Client: The target is an endonuclease domain-containing protein from Sphingomonas.

Target sequence: MRRAMTEPENRLWLALRGRRLNGVKFARQVVVGPYIVDFCARTPRLAIEVDGDTHTDQSRDDRRTSALARMGYRVIRFANSDIMTNIDGVLHDIGVALAATPHPTLSPPGRGLSDDRP

Starting nanobody, numbered sequentially along the chain: QVQLQESGGGLVQAGGSLRLSCAGSGRTLSGLSVAWFRQAPGKEREFVSSIYSGDGKTVYRDSVKGRFTIARDNAANAVYLQMNSLKPEDTAVYYCAAFDSDDLRFYWGQGTQVTVSS

Predicted starting complex, target first:
Amino acid sequence: MRRAMTEPENRLWLALRGRRLNGVKFARQVVVGPYIVDFCARTPRLAIEVDGDTHTDQSRDDRRTSALARMGYRVIRFANSDIMTNIDGVLHDIGVALAATPHPTLSPPGRGLSDDRP
Amino acid sequence: QVQLQESGGGLVQAGGSLRLSCAGSGRTLSGLSVAWFRQAPGKEREFVSSIYSGDGKTVYRDSVKGRFTIARDNAANAVYLQMNSLKPEDTAVYYCAAFDSDDLRFYWGQGTQVTVSS
Repeated sequence: MRRAMTEPENRLWLALRGRRLNGVKFARQVVVGPYIVDFCARTPRLAIEVDGDTHTDQSRDDRRTSALARMGYRVIRFANSDIMTNIDGVLHDIGVALAATPHPTLSPPGRGLSDDRP
Repeated sequence: QVQLQESGGGLVQAGGSLRLSCAGSGRTLSGLSVAWFRQAPGKEREFVSSIYSGDGKTVYRDSVKGRFTIARDNAANAVYLQMNSLKPEDTAVYYCAAFDSDDLRFYWGQGTQVTVSS
């Protein structure tokens, strides 16, 4: 383990592990190319990133999202506060992303389903 | 468990309107986030719109923004999708799905056919 999980990451993991969300297998701290993704499903290819409150580099996020998309992964991001105050909405957004077929995206996700991507 | 039934589909000319209904039974929908998906023959299922539990926020696929409105009617235990300015590309089977955060599963309706003729 490169680092211990934060409390938001642990809360999200407890909901995802063991195929709990719609029977889908997630793994944590998954290496995809040069990146380590917080949580990842391989079928469908979905990368979930948990952003800390000090995360302010939008251009780095866009580049990371584009690189992961070229490798077939959709990226959906949640703030720590979203997980701690609205885990149900977070899990709904993840579930919607899993239920729609994955495709490459060039738009950064806001709160998961804030744009027109499945 | 919640059971869902869609209704309101049918044949309509381009530019017309339809209102789809997602009626819940077995459990109230007021505490559940509800999403609409659609699938055309030979195509992959795609997200259309969501209404979240709690804050009641709504999200739309970009191609339907301004034309479709999702709304909740708690007295009728239903969620509606008002579809205006319909186009032939909107032709699909429409499904509603409710997310139950207690068991982390989506519960699906049977679908209702929408056909938009030019």

Consultant: Every structure and outcome here is a prediction, and none rests on a binding measurement.

Client: With the starting design as the reference, what does p.Tyr52Leu/p.Phe106Asn do?

Consultant: Predicted affinity falls sharply. In the reference, Tyr52 of CDR2 lies against Gly89, His92 and Asp93 on a target helix and hydrogen bonds to Asp93. Phe106 of CDR3 covers the target's His92, Gly95 and Val96, while its backbone bonds to Asn22. The variant has no reliable pose, and this round cannot divide the blame between the two lost rings.

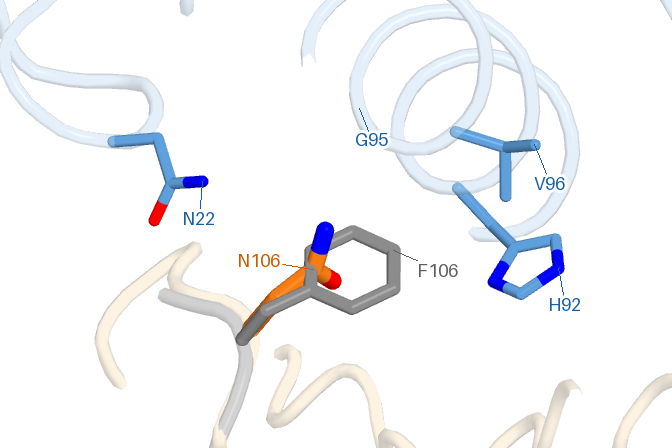
The p.Phe106Asn site by target Asn22, His92, Gly95 and Val96, with the old side chain gray, the new one orange and target residues blue. In every panel, a dashed line is a polar contact in that particular model; the text counts only contacts that most of the models share.

Client: And p.Tyr52Leu alone?

Consultant: It is predicted to be very damaging. Leucine keeps only the contact with target His92 and has no hydroxyl to offer Asp93. The nanobody moves, and its Ser50 loses a hydrogen bond to His92. Hydrophobicity alone seems insufficient at position 52.

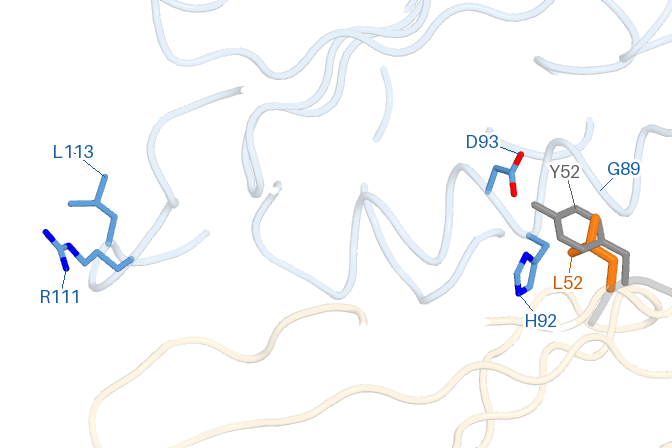
The p.Tyr52Leu substitution near target Gly89, His92 and Asp93.

Client: How does p.Ser33Asn/p.Leu104Asp fare?

Consultant: By the model, it is far less likely to bind. Ser33 in CDR1 normally touches target His92, while Leu104 in CDR3 nestles against target Ala15, Arg20 and Leu21 and forms a backbone hydrogen bond with Asn22. No dependable pose emerges. A carboxylate probably suits that largely nonpolar patch poorly, though the asparagine could also be responsible.

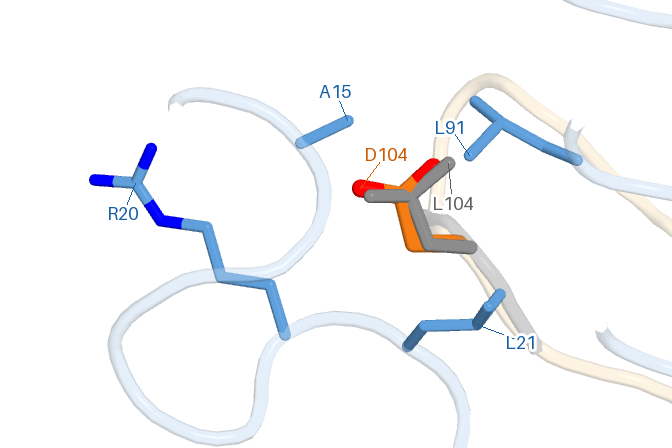
The p.Leu104Asp site with target Ala15, Arg20, Leu21 and Leu91.

Client: What about p.Tyr52Val?

Consultant: Predicted affinity drops steeply, and the model cannot place the nanobody with confidence. Short, branched valine presumably cannot span target Gly89, His92 and Asp93 as tyrosine does, and its side chain cannot hydrogen bond.

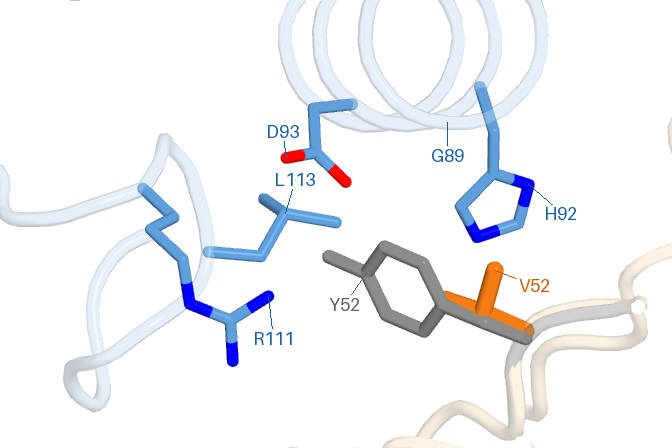
The p.Tyr52Val site facing target Gly89, His92 and Asp93.

Client: What happens with p.Ser101Arg/p.Arg105Met, both in CDR3?

Consultant: The pair is predicted to be damaging. Arg101 replaces serine's hydrogen bond to target Asp88 with a salt bridge, and Met105 rests on target Asn22, which the old arginine only grazed. Yet the pose changes, costing the Ser50 bond to target His92 and Tyr52's packing against Asp93. Those losses may outweigh the local gains.

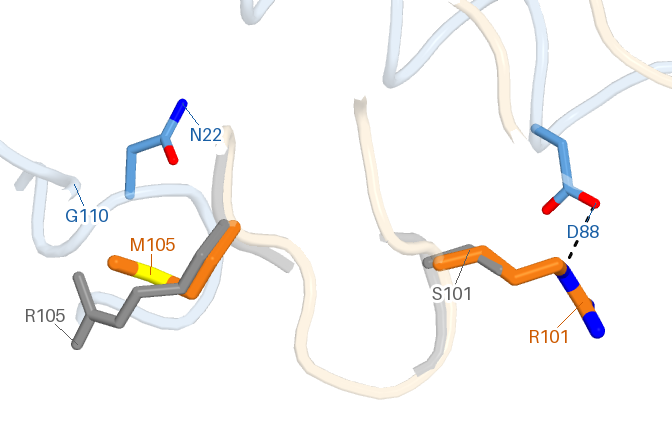
The p.Ser101Arg/p.Arg105Met substitutions beside target Asn22 and Asp88.

Client: And p.Leu104Phe?

Consultant: The model makes binding much less likely. Phenylalanine retains leucine's contacts with target Ala15, Arg20, Leu21 and Asn22 and also reaches Leu91, while the nanobody's Ser50 now packs against His92. These contacts do not explain the loss, although the altered pose may mean that the ring is awkward to accommodate.

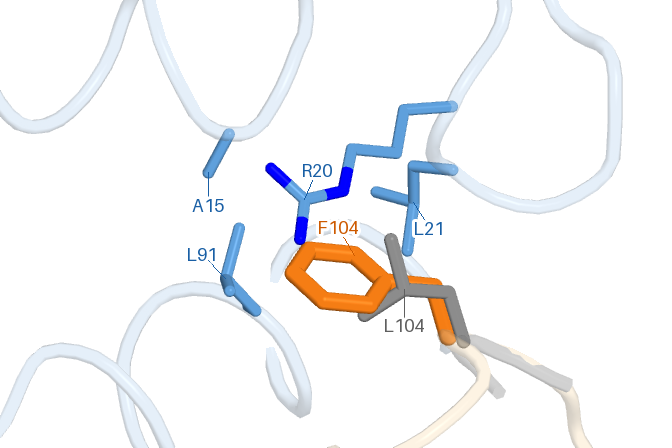
The p.Leu104Phe substitution among target Ala15, Arg20, Leu21 and Leu91.

Client: What does p.Tyr52Trp give?

Consultant: A large fall in predicted affinity. Tryptophan still hydrogen bonds to target Asp93 and touches Gly89, but it leaves His92 for Asn86. As the nanobody repositions, Ser50 loses its bond to His92, and Leu104 loses both its Ala15 contact and its backbone bond to Asn22. The bigger ring appears to disturb even the grip of CDR3.

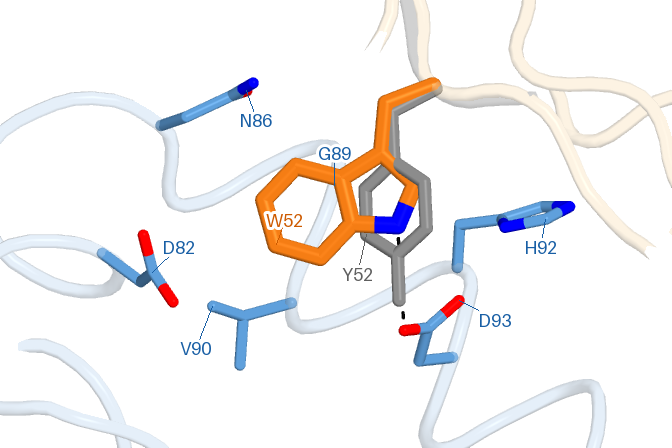
The p.Tyr52Trp substitution near target Asn86, Gly89, His92 and Asp93.

Client: How about p.Tyr52Gly/p.Leu104Gly?

Consultant: This is predicted to be severely damaging, with no trustworthy pose. Glycine removes both the ring that lay on the target helix and the side chain that met target Ala15, Arg20 and Leu21. It may also loosen both loops, and the two effects cannot be separated.

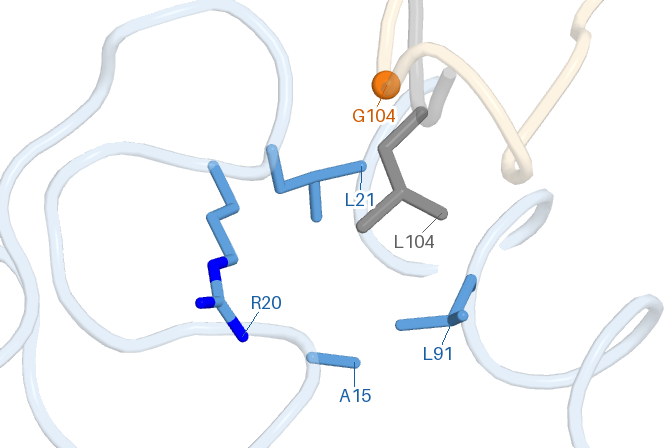
The p.Leu104Gly site opposite target Ala15, Arg20, Leu21 and Leu91.

Client: What is the prediction for p.Phe99Tyr in CDR3?

Consultant: Binding becomes far less likely, by the model. Phe99 sits against target Leu21, Leu91 and His92, and the variant yields no convincing pose. The only addition is a hydroxyl, so I infer that this spot between leucines lacks either room or a partner for a polar group.

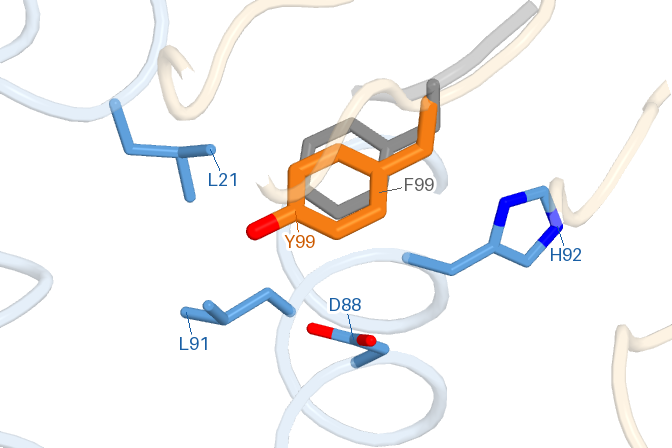
The p.Phe99Tyr site with target Leu21, Asp88, Leu91 and His92.

Client: And p.Val59Ser in CDR2?

Consultant: Predicted affinity falls. Valine has no persistent target contact, and serine merely brushes target Pro118. However, the pose moves, and target His92 loses both its bond to Ser50 and its packing with Phe106. The effect looks indirect, perhaps arising from how valine supports CDR2.

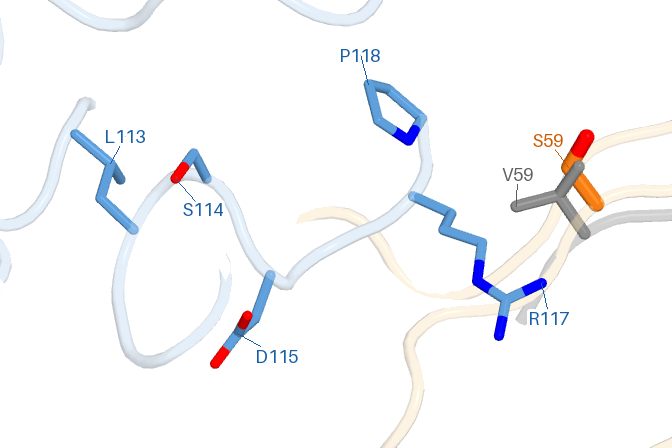
The p.Val59Ser substitution near the target's tail, including Arg117 and Pro118.

Client: Where does p.Ser50Gln land?

Consultant: It is predicted to be tolerated, about level with the reference. Glutamine at this CDR2 position preserves serine's hydrogen bond to target His92 and adds one to Asp93, with some movement of the pose. The extra bond may only repay the cost of ordering a longer side chain. The starting design remains the reference.

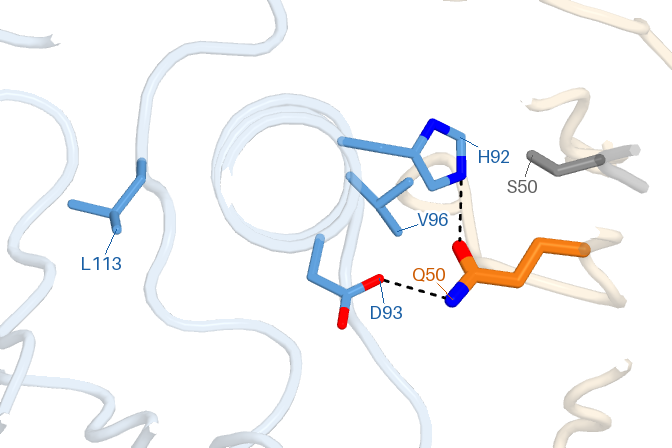
The p.Ser50Gln substitution beside target His92, Asp93 and Val96.

Client: What about p.Phe106Met?

Consultant: Predicted affinity rises. Methionine keeps the backbone bond to target Asn22 and the packing on Gly95 and Val96, but gives up His92. The pose adjusts, and the nanobody's Ser50 now packs against that histidine as well as bonding to it. A flexible nonpolar chain may fit this helix surface more easily than a rigid ring. This variant becomes the reference.

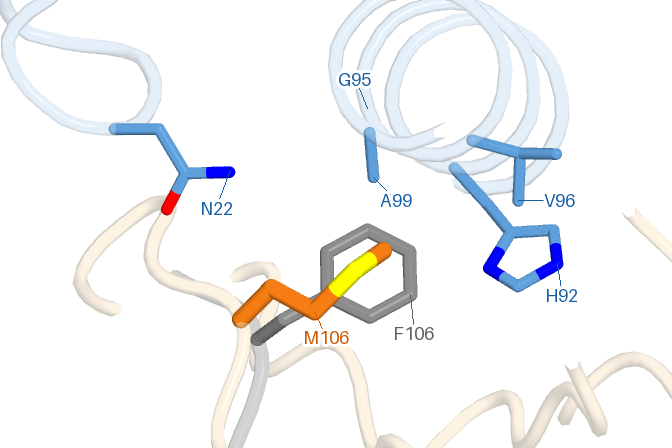
The p.Phe106Met substitution with target Asn22, His92, Gly95 and Val96.

Client: On that reference, what does p.Ser50Phe do?

Consultant: It is predicted to be highly damaging, and no credible pose is found. Phenylalanine cannot make serine's hydrogen bond to target His92. Since glutamine keeps that bond and is tolerated, lost polarity or the ring's rigid bulk is a likelier cause than length alone.

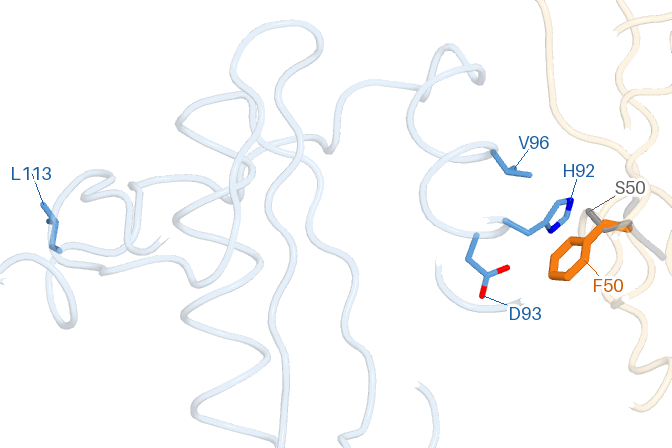
The p.Ser50Phe site facing target His92, Asp93 and Val96.

Client: And p.Ser101Tyr/p.Asp103Ser?

Consultant: That variant is less likely to bind, by the model. Tyr101 touches target Asp88 without serine's hydrogen bond, and the pose is displaced. Position 103 in CDR3 only skims target Arg20 with either side chain. Bulk at 101 or the loss of a negative charge could matter, but neither is isolated.

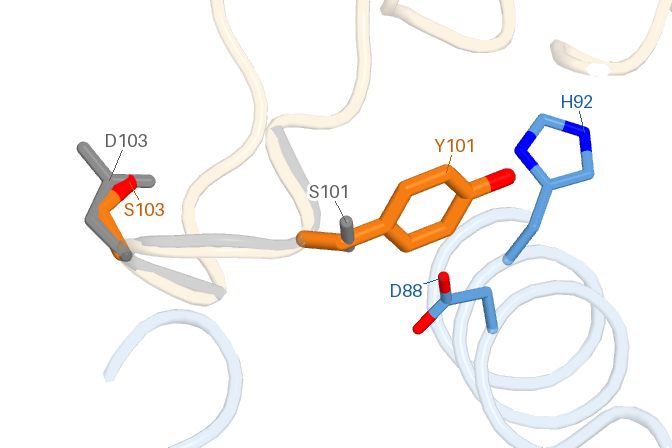
The p.Ser101Tyr/p.Asp103Ser variant near target Asp88 and His92.

Client: How does p.Tyr52Glu/p.Lys57Arg in CDR2 come out?

Consultant: Predicted affinity falls a long way, leaving the pose undetermined. Lys57 has no lasting target contact, and arginine conserves its charge. Glutamate removes the ring at 52 and would bring a negative charge toward target Asp93. That makes it the likelier cause, though it is not tried alone.

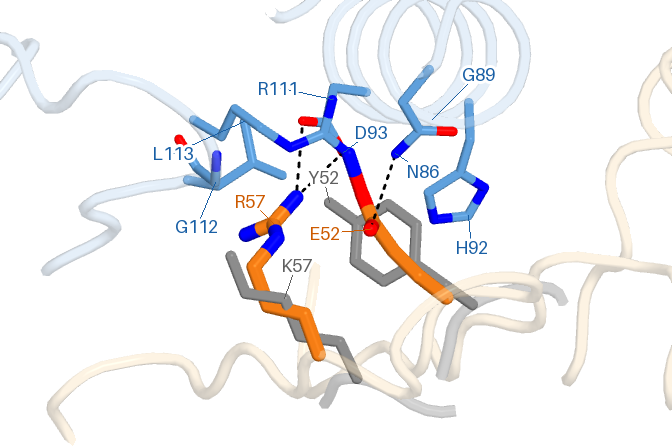
The p.Tyr52Glu/p.Lys57Arg sites near target Gly89, His92 and Asp93.

Client: What of p.Val59Phe/p.Phe99His?

Consultant: Together they are predicted to be strongly damaging. Val59 touches target Asp116 in the current reference, whereas phenylalanine only grazes Asp115. His99 keeps the contacts with target Leu21, Leu91 and His92, but is more polar than the ring it replaces. Ser50 loses its bond to His92, and framework Arg45 loses a backbone bond to target Thr101. Either substitution could be at fault.

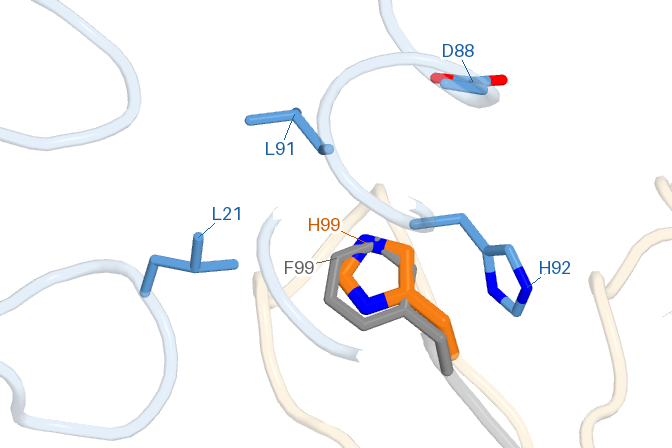
The p.Phe99His substitution among target Leu21, Asp88, Leu91 and His92.

Client: And p.Phe99Tyr, now with Met106 present?

Consultant: Again the model finds binding far less likely, with no settled pose. Methionine at 106 does not rescue it, which supports the idea that a hydroxyl fits badly near target Leu21 and Leu91.

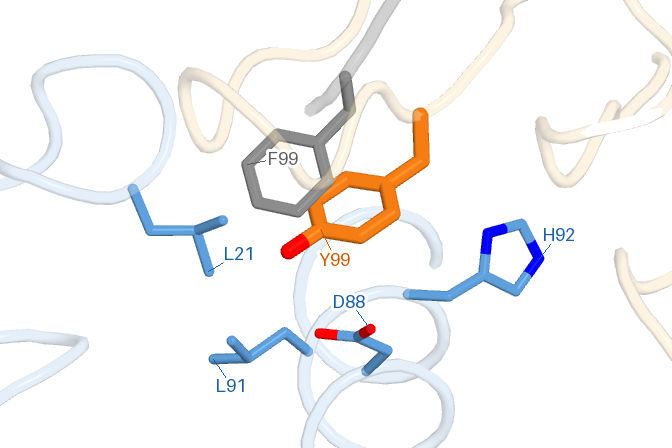
The p.Phe99Tyr site beside target Leu21, Leu91 and His92.

Client: What does p.Ser33Tyr do?

Consultant: It lowers predicted affinity greatly. Tyrosine extends serine's contact with target His92 to Asp88 and Gly89, but the nanobody shifts and its framework suffers. Phe37 leaves target Ala100, and Glu44 and Arg45 lose hydrogen bonds to target Thr101. The ring may act as a wedge, prying away the other end of the interface.

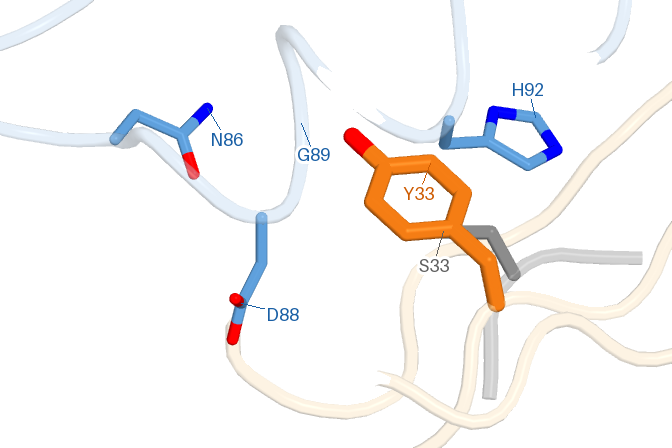
The p.Ser33Tyr substitution near target Asp88, Gly89 and His92.

Client: And p.Phe99Leu/p.Ser101Asp?

Consultant: The pair is predicted to be advantageous and becomes the reference. Leu99 keeps target Leu21 and Leu91 while releasing His92. Asp101 gives up serine's hydrogen bond and sits near the like charge of target Asp88, and Met106 no longer packs on target Val96. The contacts do not account for the gain. Leucine may fit the nonpolar patch better, but neither substitution can be credited alone.

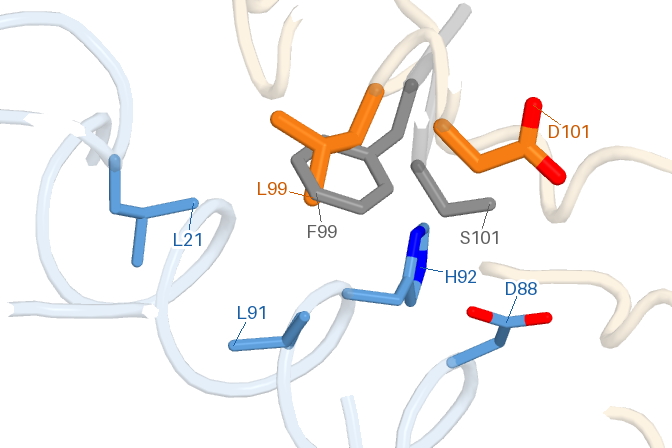
The p.Phe99Leu/p.Ser101Asp substitutions with target Leu21, Asp88, Leu91 and His92.

Client: Which design is best overall?

Consultant: The one carrying p.Phe99Leu/p.Ser101Asp/p.Phe106Met. By the model, it is far more likely to bind than the starting design, and its interface is confidently predicted.

Its sequence is: QVQLQESGGGLVQAGGSLRLSCAGSGRTLSGLSVAWFRQAPGKEREFVSSIYSGDGKTVYRDSVKGRFTIARDNAANAVYLQMNSLKPEDTAVYYCAALDDDDLRMYWGQGTQVTVSS

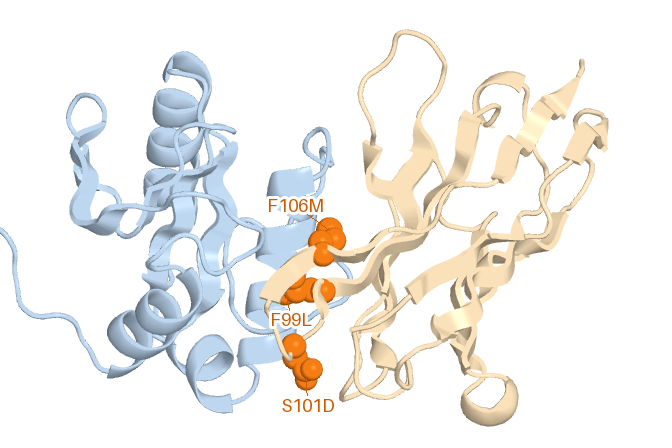
The whole final complex, with the target pale blue, the nanobody pale orange and the side chains that differ from the start as orange spheres.

Client: So what does this target want from a binder?

Consultant: The predictions favor a close fit along the target helix from Asp88 to Ala99, centered on His92. On the nanobody, that means tyrosine at 52, which both covers the helix and bonds to Asp93; no replacement tried there matches it. They also favor a small residue at 33, and serine or glutamine at 50 to hydrogen bond with His92.

In CDR3, they favor medium-sized nonpolar side chains: Leu99 against target Leu21 and Leu91, Leu104 against Ala15, Arg20 and Leu21, and Met106 over Gly95. The backbones of 104 and 106 hold target Asn22. Aspartate at 101 is supported only alongside Leu99, so charge pairing with target Asp88 is an uncertain guide.

The framework contributes too, with Phe37, Phe47 and Trp108 together covering target Val96, Ala99 and Ala100, and Arg45 bonding to Ala99 and Thr101. These positions are not varied, while nearby in CDR2, Val59 seems worth keeping.

The predictions argue against aromatic rings at 33, 50 and 104, polar rings at 99, and new local contacts that come at the price of hydrogen bonds to the target's His92, Asn22 or Thr101.